The target was a carboxypeptidase regulatory-like domain-containing protein from Cupriavidus. Its site comprised a largely hydrophobic strand surface, bordered by charged residues and an adjoining loop. All structures and effects on binding reported here were computed, not measured experimentally.

Target sequence: MQSMLAIAARFNVRLTMVDARRGKPLGGATVVVASQEGRPMLHMTASGPLFYMRLKPGTYRLAVGYQGRDQMRDVVVAREPLELTFRLPVNTLEDDWLLCATPCPRR

Starting antibody Fv: VH: QVQLQESGPGLVEPSGTLSLTCAVSGGSISSDAYWTWVRQTPGTGLEWIGEIDSSGSTEYNPSLKSRVTISVDKSKNQFSLKLSSVIAADTAAYYCARTEDPSYSIAYWGQGTLVTVSS VL: DIQMTQSPSSLSASVGDRVSITCRASQNIYFFVNWYQQKPGKAPKLLINAADKRQSGVPSRVSGSGSGTDFTLTISSLQSEDFATYYCQQYNELPWTFGQGTKVEIK

Folding the sequences together gives this model.
Amino acid sequence: MQSMLAIAARFNVRLTMVDARRGKPLGGATVVVASQEGRPMLHMTASGPLFYMRLKPGTYRLAVGYQGRDQMRDVVVAREPLELTFRLPVNTLEDDWLLCATPCPRR
Amino acid sequence: QVQLQESGPGLVEPSGTLSLTCAVSGGSISSDAYWTWVRQTPGTGLEWIGEIDSSGSTEYNPSLKSRVTISVDKSKNQFSLKLSSVIAADTAAYYCARTEDPSYSIAYWGQGTLVTVSS
Amino acid sequence: DIQMTQSPSSLSASVGDRVSITCRASQNIYFFVNWYQQKPGKAPKLLINAADKRQSGVPSRVSGSGSGTDFTLTISSLQSEDFATYYCQQYNELPWTFGQGTKVEIK
């Protein structure tokens, strides 16, 4: 299946999203990219744990959001492919409602 | 250096149309920017009304969209605001402004002009 | 619409004081926040874009921080020219919205 390798080679920024606790792959994270000047360039939800994009060389700010929390990184895109792993905290309903004496806040 | 100046009537009757023009100097209205209207009252604070780009594409605040029109006159290097069916709550200081394309921030503002809606 | 709530509504301070103004968004806006200063009878002046990017001519005592829903403008040593009203503004999604303002007054 050469199409998967050909697709990866076209993209110079490759993100992987995983559970911070166990390293399990996560879908449903939001990926946000802004230019060096702060202009929003991309705001998308990744259906799976992989998010690949092509950016011109330069400085960018990335944010990955999951369950109301986000992580930001300032990154430099150069000639070499950039691979980043985001370890995202996951909050399950079991952990929350077992500790609540009243209805838990959703946010 | 880009400068912006609002002009238009300061008093508008209820149910009438508020009409303002922004003259742009020290730069071209055809530049890559978003030509923006913002208003301010003590009760509602600052409110983004809308913007128009050099291609004529507009974005409006949904709260005002049915009553607002922003347009560009390239030959006069001006852009304008029309707000129809005005009410007392439309009394405000109106600012024209330039939102920068690279940063999407409102870096240049006019002096503002007070428009009063009064019967 | 994204609601931006500033705290406090006003504060009194002396020259040399450290002051902080907070802005809370009703939903995640990542880092898409601008800060403005407005003096009586004048238009707002852009101080900071993209949460922490100081504009040209803005003194280093003025700084921004935060991500997600909570943002802070800090003036590390207040000067006489800093007495003004300050506004945060989100540009994560239309319509762009402002906080209600924080008035900084001389004590």

Numbering is sequential along each chain; binder residues carry VH or VL, and unprefixed residues belong to the target. In the starting model, VL aromatics covered the strands around V32 and A34, CDR-L2 met R61, and CDR-H3 lay against the loop at E37 and R39.

The first design made the change VL N92L, at a CDR-L3 residue that only grazed H43. The variant was predicted to associate far less readily than the starting Fv. It had no reliable bound model, and the marginal original contact did not explain the loss.

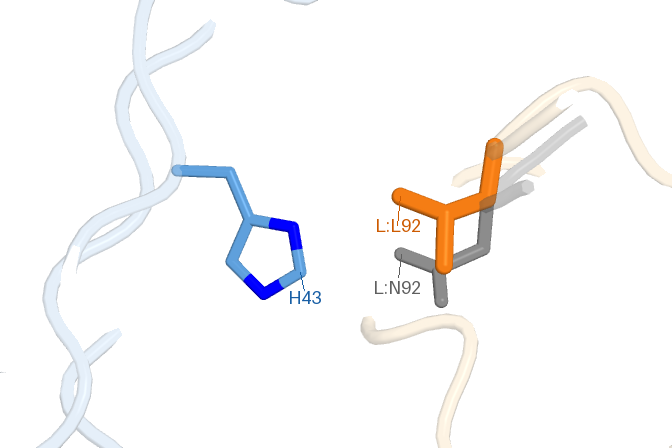
VL N92L near H43, with the old side chain gray, the new one orange and the target blue. Only one of the repeated predictions is pictured each time, with dashes for its possible hydrogen bonds; the text follows the consensus of the predictions, so the two can differ.

The next design combined VH Y34I, VH S103G and VL F32D. The tyrosine had hydrogen-bonded to R39, the serine had touched E37, and the phenylalanine had covered V32, A34 and P40. This was a much weaker predicted hit than the start. Its placement was uncertain; a carboxylate on a hydrophobic patch was one plausible cause among the three changes.

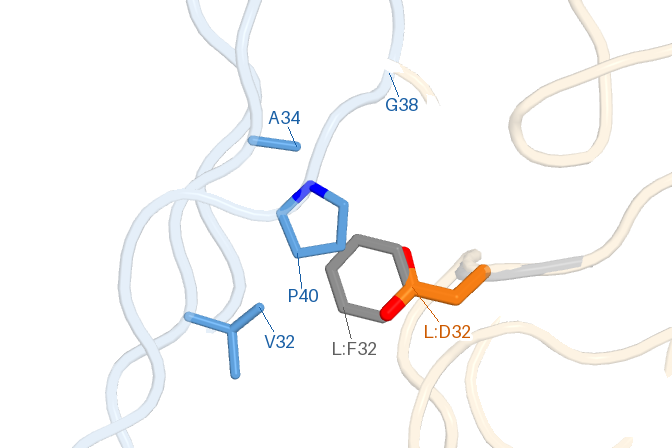
VL F32D with V32, A34, G38 and P40.

VL F32A, made alone, removed the same CDR-L1 ring from V32, A34 and P40. The binder was expected to stick far worse than the start. No dependable complex emerged, suggesting that a methyl group was too small to cover this patch.

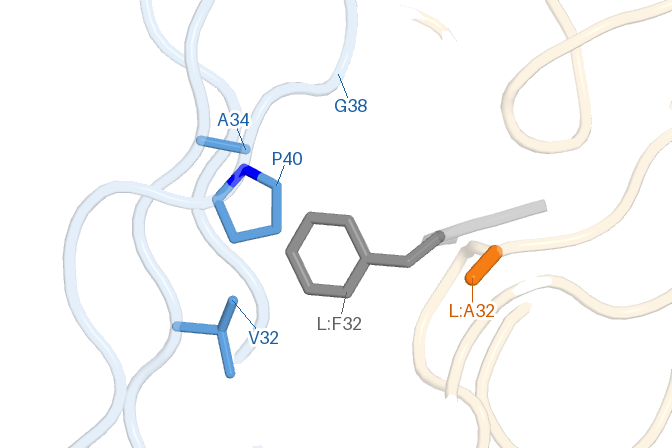
VL F32A with V32, A34, G38 and P40.

VL Y30N, VL Y91G and VL N92D were introduced together. VL Y30 had rested on V32, H43, A63 and D70, VL Y91 had contacted P40 and hydrogen-bonded to the G38 backbone, and VL N92 had brushed H43. Predicted binding fell steeply from the starting level. The binding mode was unresolved; losing two aromatic rings probably mattered, although no change was isolated.

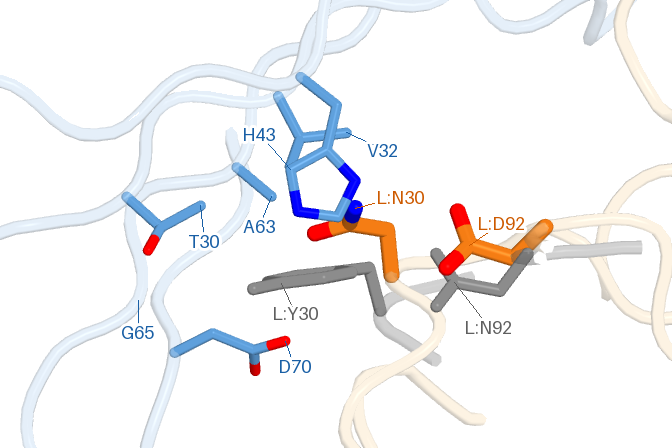
VL Y30N and VL N92D near V32, H43, A63 and D70.

VH S103P replaced the CDR-H3 serine lying against E37. Modelled association was far poorer than for the start. No convincing pose was found; proline, which restricts the backbone and lacks an amide hydrogen, may have distorted the loop.

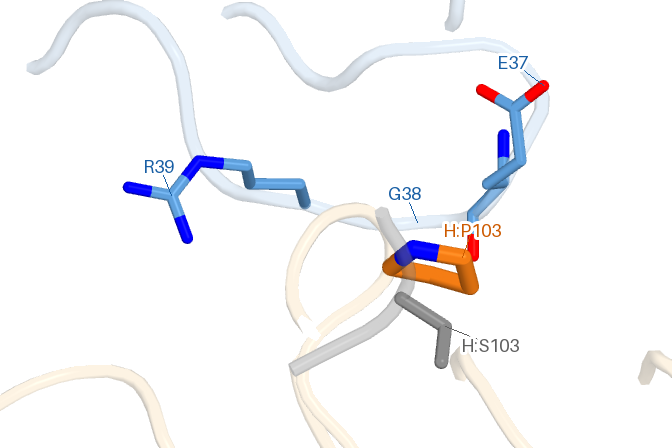
VH S103P beside E37, G38 and R39.

VL D52W exchanged the CDR-L2 aspartate that formed a salt bridge with R61. The result was a far weaker computed hit than the start. It could not be placed reliably, which could reflect the lost charge pair, the bulk of the indole, or both.

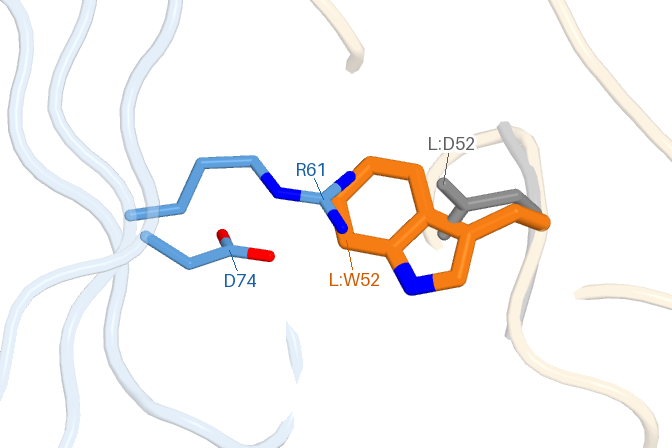
VL D52W with R61 and D74.

Another design joined VH S103A, VL F31I and VL D52A. The serine had met E37, the phenylalanine had spanned A34, R61, A63 and M72, and the aspartate had paired with R61. This binder was predicted to hold the target far worse than the start. Its geometry was undetermined; removal of the salt bridge was again a candidate cause, inseparable here from the other changes.

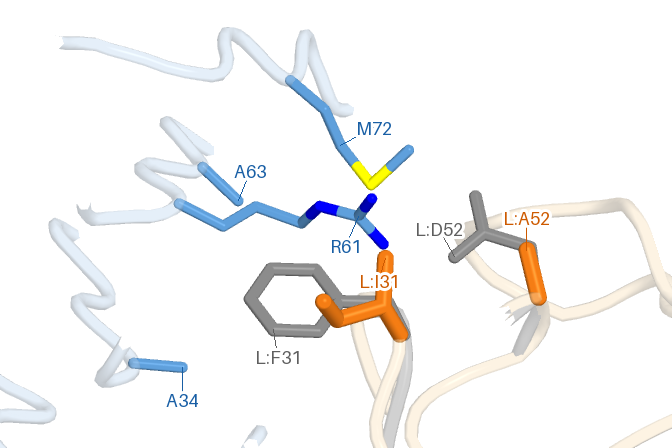
VL F31I and VL D52A with A34, R61, A63 and M72.

VH D101E lengthened a CDR-H3 residue that held R39 through a salt bridge and a backbone hydrogen bond. It pushed predicted binding above the start, giving the best design so far. The glutamate kept both interactions and also packed against R39, while VL N28 gained a hydrogen bond to D70. The extra methylene probably improved the fit while preserving the charge.

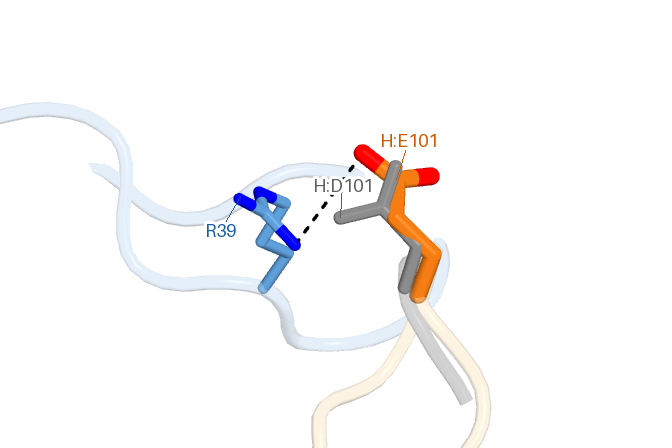
VH D101E beside R39.

On that background, VH E101W replaced the glutamate paired with R39. The variant was expected to associate much less readily than the best design so far. It lacked a trustworthy pose, suggesting that a large neutral ring could not substitute for an acid beside this arginine.

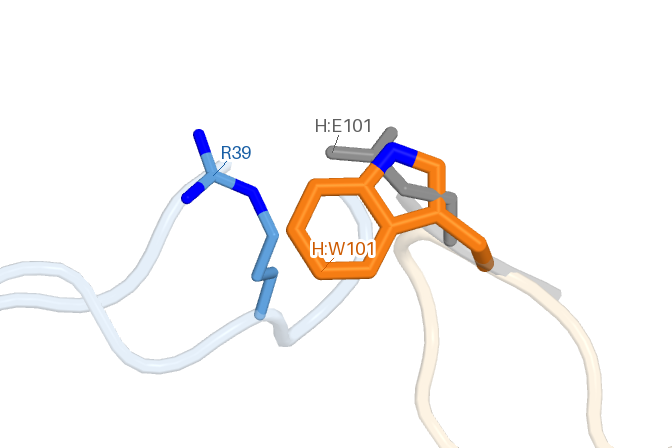
VH E101W beside R39.

VH P102K altered the neighboring proline, which touched E37 and shared a backbone-to-backbone hydrogen bond with R39. It gave a stronger predicted hit than the best design so far and was retained. Lysine made the same contacts, so these did not explain the gain. Positive charge near E37 or a freer backbone may have helped.

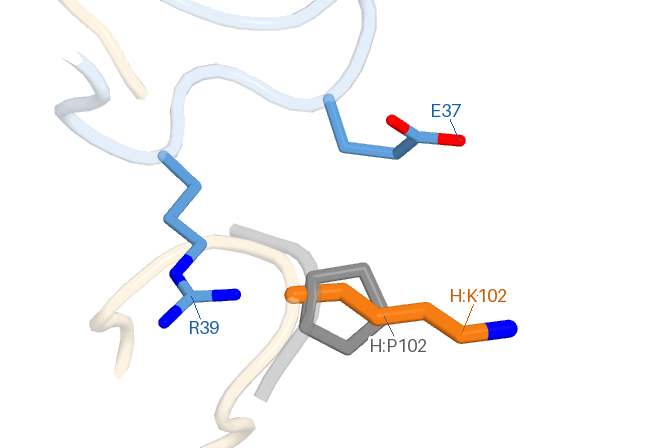
VH P102K with E37 and R39.

VH E101G, VH Y104E and VL F32L were then combined. By this stage the glutamate only skimmed R39, while the tyrosine lay on R39 and P40 and the phenylalanine on V32, A34 and P40. The modelled binder stuck worse than the best design so far. VH G101 made a backbone hydrogen bond to R39 and VH E104 kept the tyrosine's partners, but VL L32 reached only P40. Neighboring VL aromatics gained contacts with V32 and A63, whereas VL N28 lost D70 and VL S67 lost M72. Reduced strand coverage was a possible cause, consistent with VL F32A.

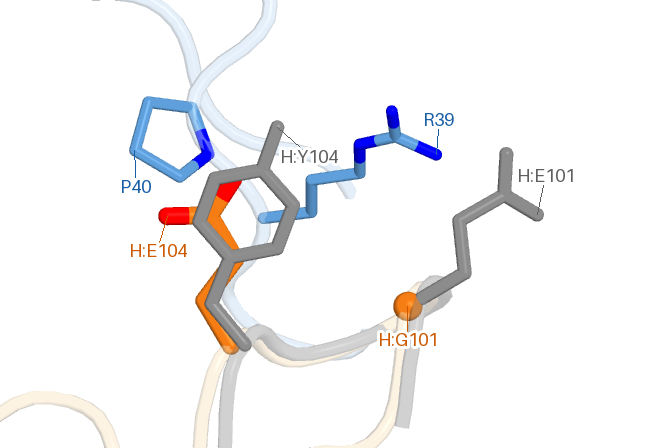
VH Y104E and VH E101G with R39 and P40.

VL A50L enlarged a CDR-L2 residue whose only contact was a backbone hydrogen bond to R61. The change drove predicted binding far above the best design so far and was carried forward. Leucine preserved that bond and packed against A34, G38 and R61, while VL F31 added contacts with V32 and L62. The larger hydrophobic side chain probably filled space between strands and loop that alanine had left open.

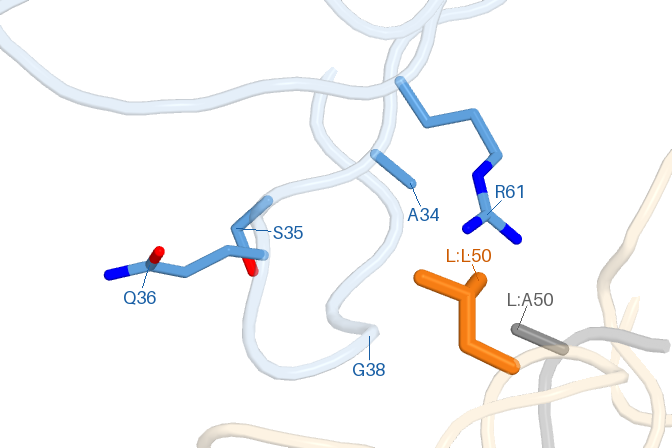
VL A50L among A34, S35, Q36, G38 and R61.

The following design carried VL F31N, VL F32R and VL Y91F. The phenylalanines had together covered V32, A34, P40, R61, L62, A63 and M72; the tyrosine had rested on G38 and P40 and hydrogen-bonded to the G38 backbone. Predicted association was far poorer than for the best design so far. No reliable arrangement was obtained. Polar groups on the hydrophobic surface and the missing hydroxyl could each have contributed.

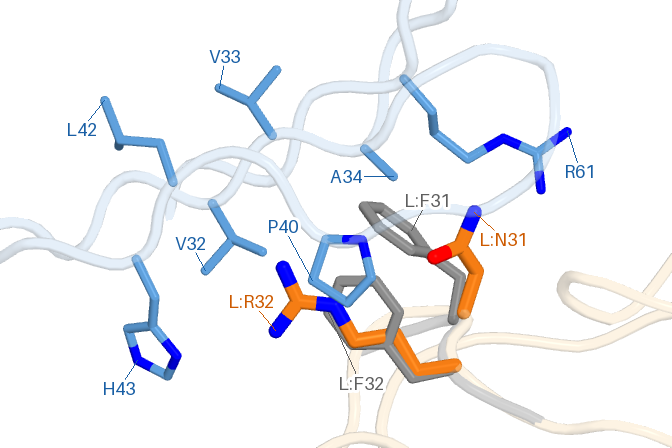
VL F32R and VL F31N near V32, A34, P40 and R61.

VH E59K, VH Y104W and VL N92L were applied together. The CDR-H2 glutamate had no persistent target contact, the tyrosine lay on R39 and P40, and the asparagine grazed H43. The combination was a stronger computed hit than the best design so far, and all three changes were kept. Each new residue repeated its predecessor's contact pattern, while VH E101 lost its backbone hydrogen bond to R39 and VL Y30 left H43. The broader indole may have covered the loop better, but its contribution was not isolated. VL N92L had been strongly unfavorable alone in the starting Fv, so its effect apparently depended on context.

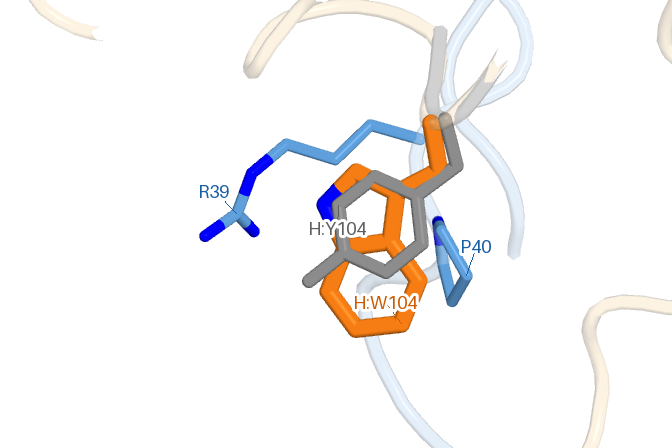
VH Y104W with R39 and P40.

A further design combined VH S103N, VL N28G and VL F31Y. The serine had lightly touched E37, G38 and R39, the asparagine had hydrogen-bonded to D70, and the phenylalanine had spanned the strands. Predicted binding dropped far below the best design so far. VH N103 packed against E37 and G38, and VL Y31 kept the ring's contacts while hydrogen-bonding to the backbones of V32, R61 and A63. However, the D70 bond disappeared, as did VH W104 packing on R39 and the VL N49 bond to the E37 backbone. These losses, or the cost of burying a hydroxyl, may have outweighed the new bonds.

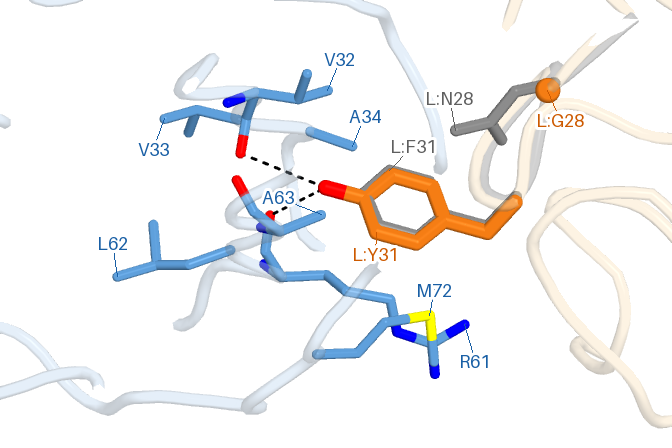
VL F31Y and VL N28G with V32, A34, R61, A63 and M72.

The best design overall carried VH E59K, VH D101E, VH P102K, VH Y104W, VL A50L and VL N92L. It was predicted to bind far better than the start, with a confidently modelled interface.

Final sequence: VH: QVQLQESGPGLVEPSGTLSLTCAVSGGSISSDAYWTWVRQTPGTGLEWIGEIDSSGSTKYNPSLKSRVTISVDKSKNQFSLKLSSVIAADTAAYYCARTEEKSWSIAYWGQGTLVTVSS VL: DIQMTQSPSSLSASVGDRVSITCRASQNIYFFVNWYQQKPGKAPKLLINLADKRQSGVPSRVSGSGSGTDFTLTISSLQSEDFATYYCQQYLELPWTFGQGTKVEIK

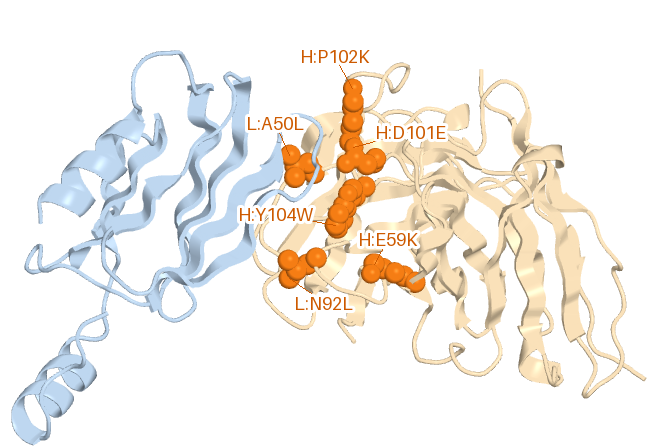
The final complex, with the target pale blue, the binder pale orange and side chains differing from the start as orange spheres.

On the strands, the predictions favored broad hydrophobic coverage from VL Y30, VL F31 and VL F32, supplemented by leucine at VL 50. They favored an acid facing each arginine: VL D52 at R61 and VH E101 at R39. Along the target loop, the preferred arrangement had VH K102 bonding through its backbone to R39, an aromatic at VH 104 over R39 and P40, and VL Y91 and VL N49 bonding to the backbone, with VL N28 reaching D70 on the strands. Single changes argued against alanine at VL 32, tryptophan in place of either acid, and proline at VH 103. Combined changes argued, less conclusively, against polar replacements for the VL aromatics, even where they added hydrogen bonds.